Researcher: The target is large ribosomal subunit protein uL18, or a domain of it: MRRSSENKNSRRQIRHARVRARVSGTKEKPRLSVFRSLRNITVQLIDDTASKTLCQSGGKEVGKEKVENYSGKCAVAYLAGKKLAEKAKALGVTKAVFDRGGYQYHGRVAALAAGARDGGLEF

The starting binder is an antibody Fv: VH: EVQLVESGGGLVQPGRSLTLSCGASGFTFSLISMHWVRQAPGKGLEWVSGILAVIGETGYADSVKGRFIISRDNAKNSLYLHMRSLTAEDTALYYCAKEMLPKDDGELAFDYWGQGTLVTVSS VL: QSVLTQPPSVSAAPGQKVAISCSGSTSNIGSNGVSWYQQFPGTAPKLLLYDNNKRPSGIPDRFSGSKSGTSATLGITGLQTGDEAVYFCSTLADGGVVYLFGGGTKLTVL

Here is the predicted structure of the unmutated complex.
Amino acid sequence: MRRSSENKNSRRQIRHARVRARVSGTKEKPRLSVFRSLRNITVQLIDDTASKTLCQSGGKEVGKEKVENYSGKCAVAYLAGKKLAEKAKALGVTKAVFDRGGYQYHGRVAALAAGARDGGLEF
Amino acid sequence: EVQLVESGGGLVQPGRSLTLSCGASGFTFSLISMHWVRQAPGKGLEWVSGILAVIGETGYADSVKGRFIISRDNAKNSLYLHMRSLTAEDTALYYCAKEMLPKDDGELAFDYWGQGTLVTVSS
Amino acid sequence: QSVLTQPPSVSAAPGQKVAISCSGSTSNIGSNGVSWYQQFPGTAPKLLLYDNNKRPSGIPDRFSGSKSGTSATLGITGLQTGDEAVYFCSTLADGGVVYLFGGGTKLTVL
């Protein structure tokens, strides 16, 4: 009988799904969801009640301008978060629920959160 | 020049409470996750507690969970450790430490430390 | 509770080299970068290495680091009597806020 401990990927996926299930977004207070790959970062504001992405941003659409406290990939992540907040303001969205599932809160994820906060999102 | 200055240590009786403070300067405090690390006389370093920048999540070592509360005041550039139900095992030099500001996800370390404040729990 | 394991002491003569090990698990060292701290008596720890092998400004290249699986190693070459100190490894535990330290290794330069 194979022990379930050998299926680490399934347990990680189940844990991530349970965390996500506890974080739900609405039109008025959408879920801020971060997706991170080795070279890229993207972020969305999601209304889970309508299964709809309200707006999104990412590292590919931000410039290379200098950021006072950040450099490297974290500067890009900060700018992506700030850009998301600008798009949210244009839609009348000022509040979000930060989705902490799936990623540790450090590096690019933390920089993105700082940018979103500096851009005016409350969470 | 980054500075971290701890205060609030002293001699206390077992079962009593004490609040430690750390004043910070020379960096943008609100963007930086902060930590308490202690060192009992003649012993090694023990991470005690941390508080994340921006989202404000906290963590505690098992040895202090339920007795200690970490908090921060970004307007005053200050970090706090509220310690309750102190025992002789809490006797240590308590350091305030700041995380470095990362360029990428793997850059996680405490790049600056204070000089520490001594807590002695004795009858 | 979880502690990274280091030898309690190591020694070598001036000019020689040493390696200090740090052993953990898949959830800590296996998943996260390792940092190293140097502590002289009566002083606060000083960051020596981060992200396994990166040196902050002012740390000479005779201090080096590596990681393999769930173990990390601090290497010091060209030992000097001023290197006599306690060395600690550290890494992030799972969850993003919790850190672990090793028990420390006292280096004696004879």

Where does it sit?

Modeller: On a site made mostly of helices and loops, combining a hydrophobic patch (Phe98, Tyr105, Ala113, Ala114, Phe123) with several arginines. Numbering runs sequentially along each chain; binder residues are marked heavy or light, and the rest are the target's. Every structure here, and every verdict on whether binding rises, falls or holds, is computed rather than measured.

Researcher: Take heavy leucine 31 to methionine, leucine 52 to proline, isoleucine 55 to valine and leucine 101 to glycine. Heavy Leu31 touches Asn69 and Tyr70, heavy Leu52 Tyr105, heavy Ile55 Phe98 and Tyr105, and heavy Leu101 Asn69. Does this improve, impair or maintain binding?

Modeller: It likely impairs it greatly. The mutant cannot be placed reliably, so no single mutation takes the blame. The starting design remains the parent, meaning the best so far.

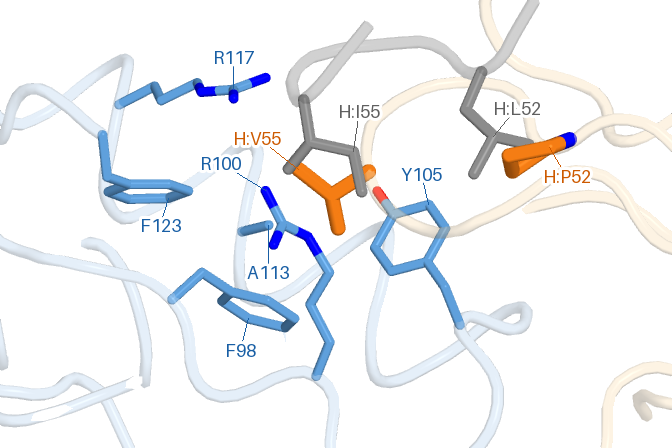
Heavy isoleucine 55 to valine and leucine 52 to proline, with old side chains gray, new ones orange, and target residues including Phe98 and Tyr105 blue. Each close-up shows one of several predicted models, with close polar atoms joined by dashes; only those that persist from model to model count as bonds in the text.

Researcher: Next come heavy valine 54 to isoleucine, heavy aspartate 104 to serine and light leucine 92 to aspartate. The valine rests on Ala113, Ala114, Arg117 and Phe123, the aspartate on Lys73, and the leucine grazes Gln104 and His106. Suppose I claim this binds better: do you agree?

Modeller: Yes, it is predicted to, and becomes the parent. Heavy Ile54 keeps the same partners, heavy Ser104 brushes Cys74 and Gly107, and light Asp92 hydrogen-bonds to Gln104. Contacts grow at His106 and thin around Asn69. Fuller packing and the new polar bond may both contribute.

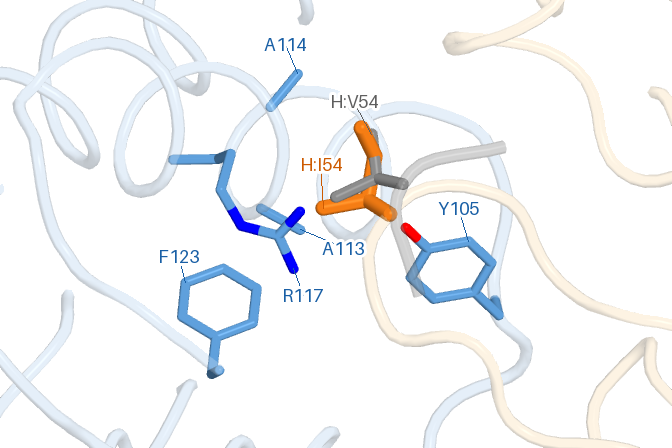
Heavy valine 54 to isoleucine, with Ala113, Ala114, Arg117 and Phe123.

Researcher: Would heavy leucine 108 to proline make a stronger or weaker candidate? The leucine lies against Gln104 and His106.

Modeller: Neither; predicted binding is equivalent, and the parent stays. Proline still touches His106, which may suffice, though neighbouring loop residues lose contacts there.

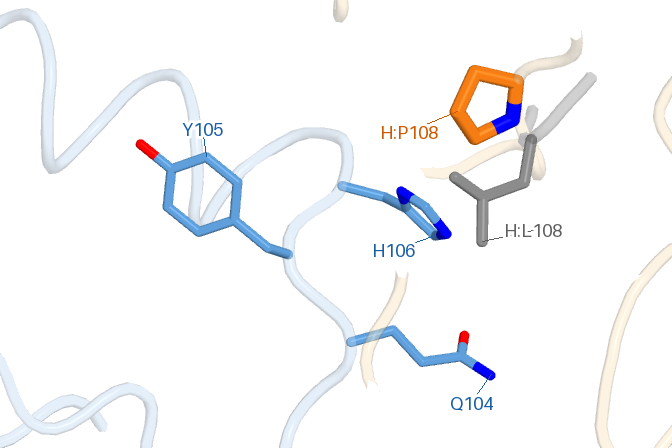
Heavy leucine 108 to proline, with Gln104 and His106.

Researcher: Estimate the effect of heavy isoleucine 54 to leucine, heavy isoleucine 55 to serine and light glycine 95 to alanine. The isoleucines cover the hydrophobic patch; the glycine's backbone hydrogen-bonds to Arg100 and Tyr105.

Modeller: Predicted binding is badly impaired, with no dependable placement. Serine may sacrifice hydrophobic packing, but the mutations cannot be separated.

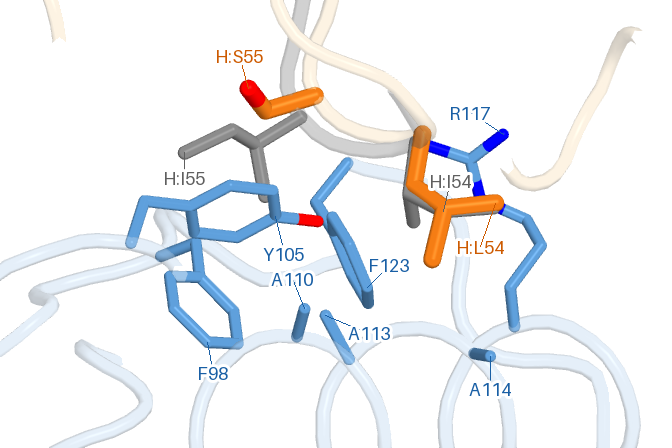
Heavy isoleucine 54 to leucine and isoleucine 55 to serine, overlaid on the parent's pose beside Phe98 and Phe123.

Researcher: Light aspartate 92 hydrogen-bonds to Gln104. Claim: changing it to glutamine beats the parent. Agree or disagree?

Modeller: Disagree; it is predicted to bind worse. Glutamine keeps that bond, but heavy Gly106 loses its backbone bond to His106, so the cost may be indirect.

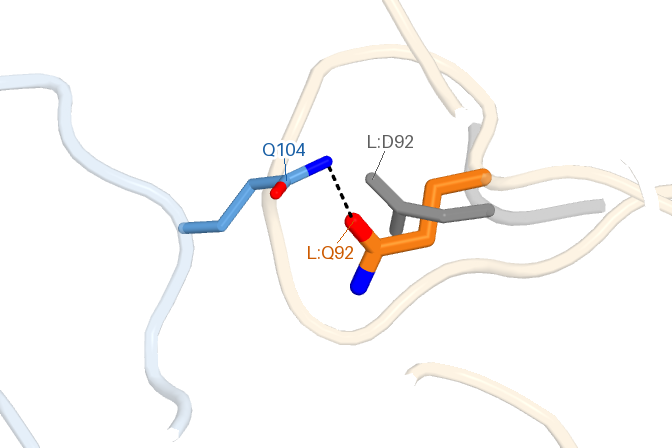
Light aspartate 92 to glutamine, with Gln104.

Researcher: Is heavy isoleucine 55 to tryptophan stronger or weaker? The isoleucine nestles against Phe98, Tyr105 and Phe123.

Modeller: Far weaker, by prediction. No convincing complex emerges, probably because the indole is too bulky for that space.

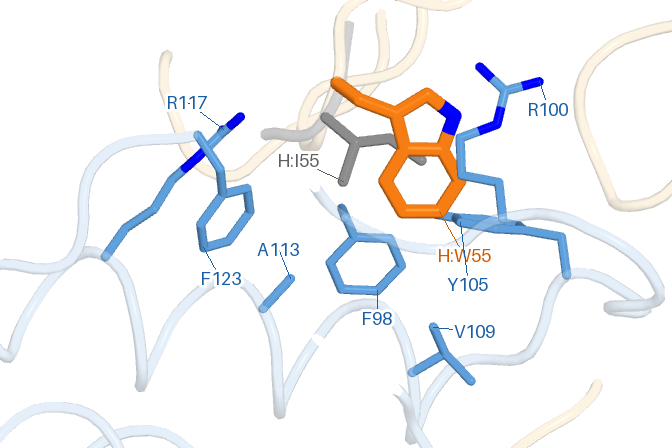
Heavy isoleucine 55 to tryptophan, with Phe98, Tyr105 and Phe123.

Researcher: What do you estimate for heavy leucine 108 to phenylalanine, light aspartate 94 to glycine and light glycine 95 to aspartate? The leucine meets Gln104 and His106, light Asp94 grazes Arg100, and light Gly95 bonds to Arg100 and Tyr105.

Modeller: I expect severely impaired binding. The pose is uncertain; the larger side chains may crowd the target loop around Tyr105.

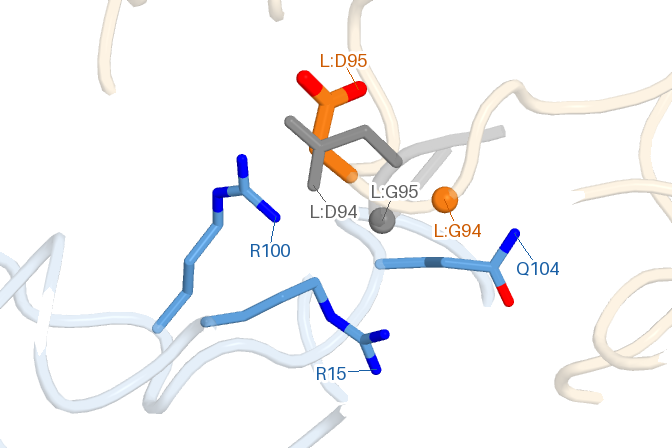
Light glycine 95 to aspartate and aspartate 94 to glycine, with Arg15, Arg100 and Gln104.

Researcher: Consider heavy serine 33 to lysine, isoleucine 55 to valine and lysine 103 to arginine. The serine skims Tyr105, the isoleucine sits in the hydrophobic patch, and heavy Lys103 skims Ser71 and Cys74. A better binder, would you agree?

Modeller: No, the prediction is far worse. Without a trustworthy pose, contacts cannot explain it.

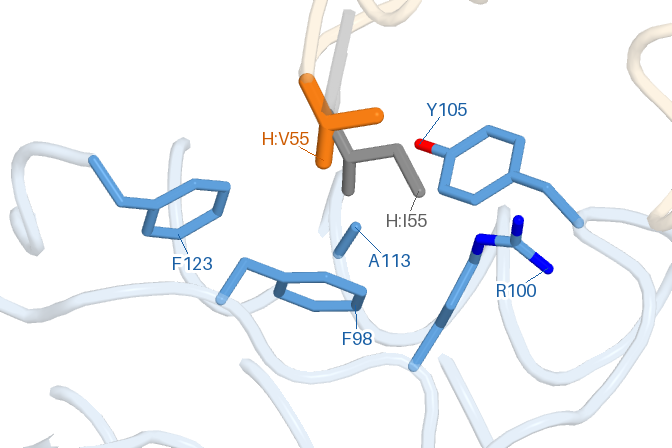
Heavy isoleucine 55 to valine, with Phe98, Tyr105 and Phe123.

Researcher: Now heavy leucine 31 to proline and lysine 103 to serine, with light aspartate 94 to glycine and glycine 95 to threonine. The old heavy residues reach Asn69, Ser71 and Cys74, the light ones Arg100 and Tyr105. Stronger or weaker?

Modeller: Much weaker, as modelled, and without a settled placement. Adding proline and moving a glycine could reshape the loops.

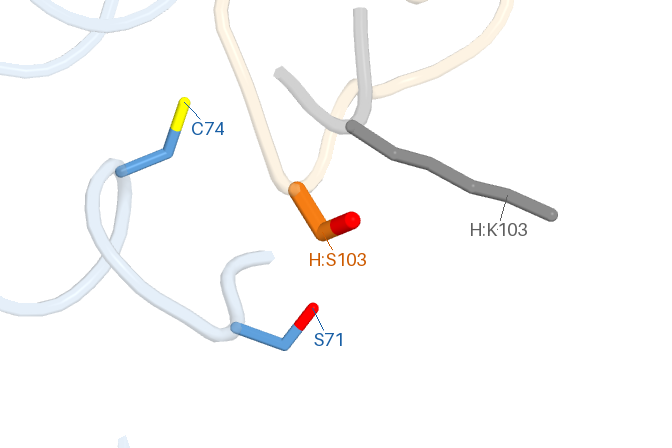
Heavy lysine 103 to serine, with Ser71 and Cys74.

Researcher: Estimate heavy leucine 101 to proline, lysine 103 to tyrosine, glycine 106 to aspartate and leucine 108 to proline. In order, they touch Asn69, graze Ser71 and Cys74, bond to His106, and lean on Gln104 and His106.

Modeller: Predicted binding improves, making this the parent. Heavy Tyr103 lies against Asn69 and Tyr70, while heavy Pro101 leaves the target. Heavy Asp106 only brushes His106, and heavy Pro108 rests on it. Heavy Asp105 loses its Arg36 salt bridge but gains a backbone bond to His106. Aromatic packing and a stiffer CDR-H3 may share the credit.

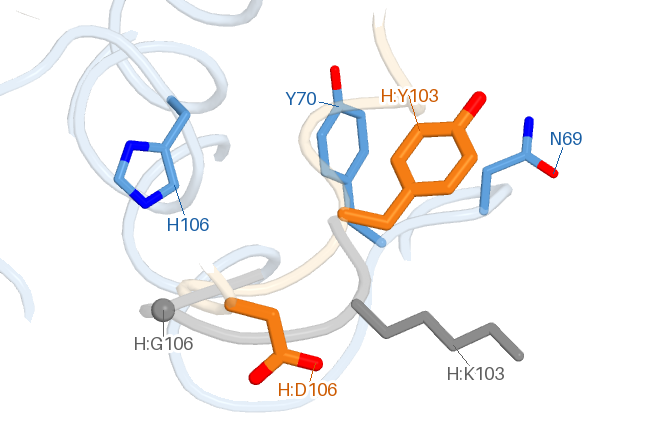
Heavy lysine 103 to tyrosine and glycine 106 to aspartate, with Asn69, Tyr70 and His106.

Researcher: Claim: heavy glutamate 99 to leucine binds better. The glutamate has no lasting target contact. Agree or disagree?

Modeller: Agree, it is predicted to bind far better, and is carried forward. Leucine makes no lasting contact either, though light Asp94 gains a salt bridge to Arg100 and heavy Asp105 loses its His106 bond. Replacing a charge at the base of CDR-H3 perhaps stabilizes the loop.

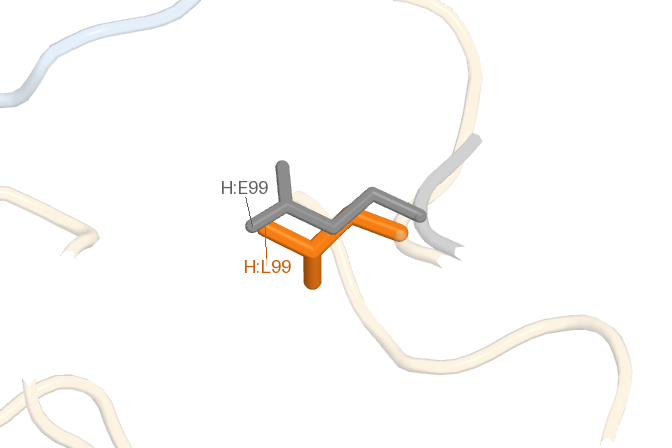
Heavy glutamate 99 to leucine, with no target residue close enough to draw.

Researcher: Would heavy isoleucine 32 to threonine, light asparagine 32 to glycine and light valine 97 to isoleucine be stronger or weaker? Only the valine reaches the target, grazing Arg100.

Modeller: Far weaker, the prediction suggests. Light Gly32 brushes Gln104, the other two make no steady contact, and light Asp92 loses packing against Gln104. Such small shifts explain little; loop support may suffer.

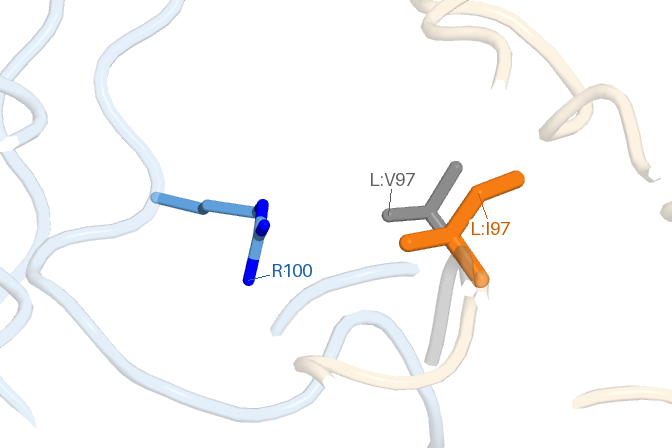
Light valine 97 to isoleucine, with Arg100.

Researcher: Estimate heavy isoleucine 55 to leucine, light glycine 95 to leucine and light tyrosine 99 to glycine. The isoleucine touches Phe98 and Tyr105, light Gly95 bonds to Tyr105's backbone, and the tyrosine skims Gln104.

Modeller: Computed binding falls sharply. Heavy Leu55 still covers the patch, and light Gly99 loses contact. Light Leu95 reaches Arg15, Arg100 and Gly102 but gives up the Tyr105 bond. Salt bridges from heavy Glu57 to Arg22 and light Asp94 to Arg100 also vanish, probably outweighing the added packing.

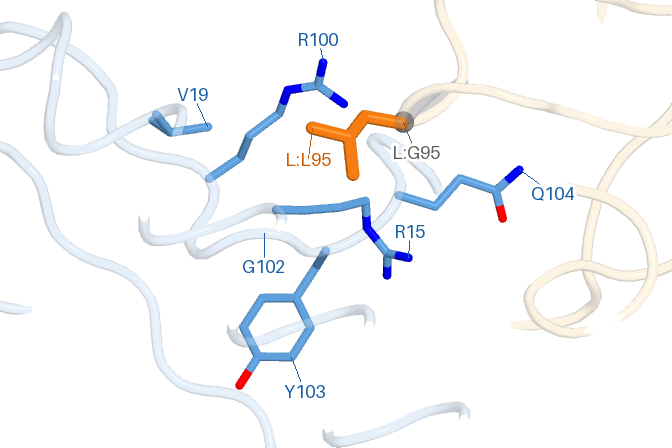
Light glycine 95 to leucine, with Arg15, Arg100 and Gly102.

Researcher: Take heavy alanine 53 to proline and tyrosine 103 to proline, plus light aspartate 94 to serine and glycine 95 to serine. The alanine and glycine bond to Tyr105, the tyrosine meets Asn69 and Tyr70, and the aspartate pairs with Arg100. Agree that this binds better?

Modeller: Disagree; it is predicted to be much worse. Both Tyr105 bonds survive, and light Ser95 adds bonds to Arg15 and Arg100. But heavy Pro103 and light Ser94 scarcely touch the target, heavy Pro102 loses packing, and heavy Glu57 loses Arg22. Those losses plausibly dominate.

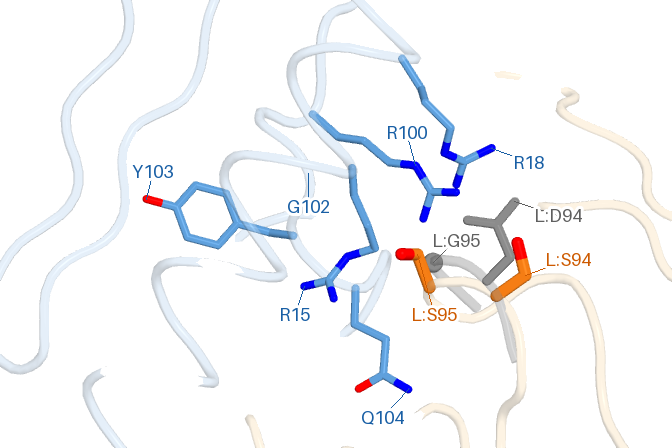
Light glycine 95 to serine and aspartate 94 to serine, with Arg15 and Arg100.

Researcher: Is light serine 31 to arginine stronger or weaker? The serine hydrogen-bonds to Arg11.

Modeller: Weaker, as predicted. The arginine presses against Arg15, and repulsion between like charges probably outweighs a new bond from light Asn32 to Gln104.

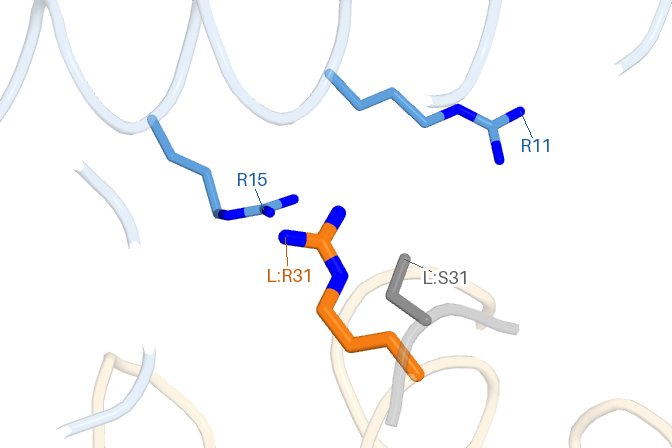
Light serine 31 to arginine, with Arg11 and Arg15.

Researcher: Does heavy glutamate 107 to serine improve, impair or maintain binding? The glutamate hydrogen-bonds to Gln104.

Modeller: It is expected to maintain it, so the parent stays. Serine merely grazes Gln104, but a new backbone bond from heavy Pro101 to His106 may compensate.

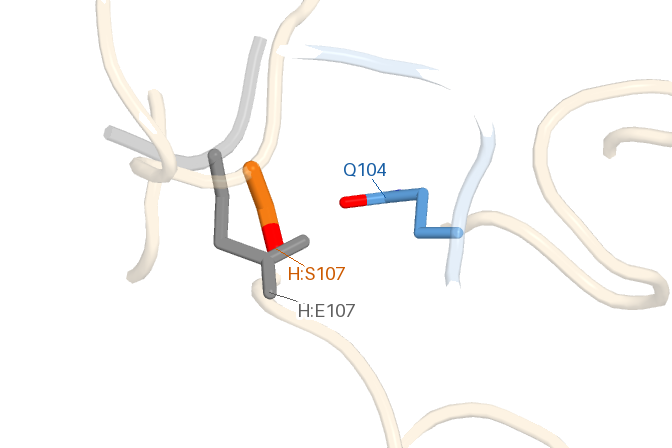
Heavy glutamate 107 to serine, with Gln104.

Researcher: Claim: heavy methionine 100 to proline, heavy glutamate 107 to lysine and light valine 97 to isoleucine beat the parent. The methionine brushes His106, the glutamate bonds to Gln104, and the valine brushes Arg100. Agree?

Modeller: Agree, predicted binding is better, and the mutations are kept. Heavy Lys107 bonds to Gln104 and also lies along His106; the other two have no steady contact. Heavy Ser30 gains bonds to Arg117, while light Asp94 loses its salt bridge. Lysine's reach and proline's rigidity may help, though neither is isolated.

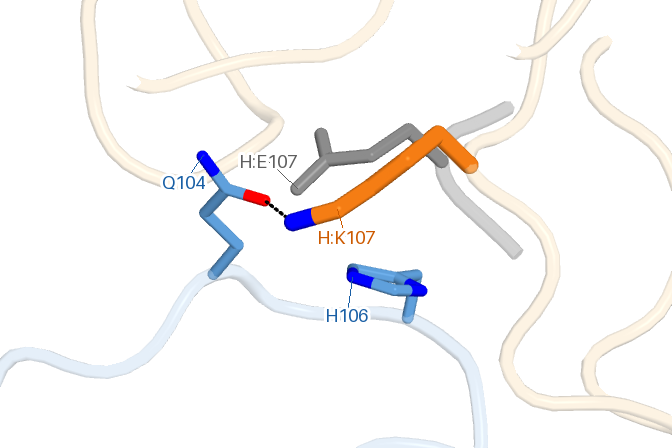
Heavy glutamate 107 to lysine, with Gln104 and His106.

Researcher: Which design is best overall?

Modeller: That mutant, with a confidently modelled interface and far better predicted binding than the start: VH: EVQLVESGGGLVQPGRSLTLSCGASGFTFSLISMHWVRQAPGKGLEWVSGILAIIGETGYADSVKGRFIISRDNAKNSLYLHMRSLTAEDTALYYCAKLPPPYSDDKPAFDYWGQGTLVTVSS VL: QSVLTQPPSVSAAPGQKVAISCSGSTSNIGSNGVSWYQQFPGTAPKLLLYDNNKRPSGIPDRFSGSKSGTSATLGITGLQTGDEAVYFCSTDADGGIVYLFGGGTKLTVL

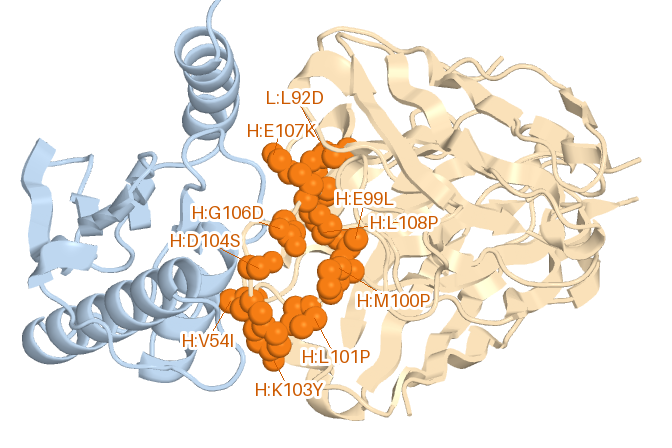
The whole final complex, target pale blue and binder pale orange, with side chains that differ from the start as orange spheres.

Researcher: What does this target want from a binder?

Modeller: The predictions favor medium-sized aliphatic side chains on the hydrophobic patch: heavy Leu52, Ile54 and Ile55. Backbone bonds from heavy Ala53 and light Gly95 hold Tyr105. Acidic heavy Glu57 and Asp105 pair with Arg100 and Arg108, and polar heavy Ser30 meets Arg117.

They also favor an aromatic at heavy 103 against Asn69 and Tyr70, hydrogen-bonding partners for Gln104 such as heavy Lys107 and light Asn32, and aspartate over glutamine at light 92. The preferred CDR-H3 is rich in proline, with leucine at heavy 99, the clearest single gain despite lying off the interface.

They disfavor tryptophan at heavy 55 and arginine at light 31, beside Arg15. Every other mutant replacing heavy Ile55 or light Gly95 also fares far worse, although always alongside other mutations, so keeping both is the cautious reading.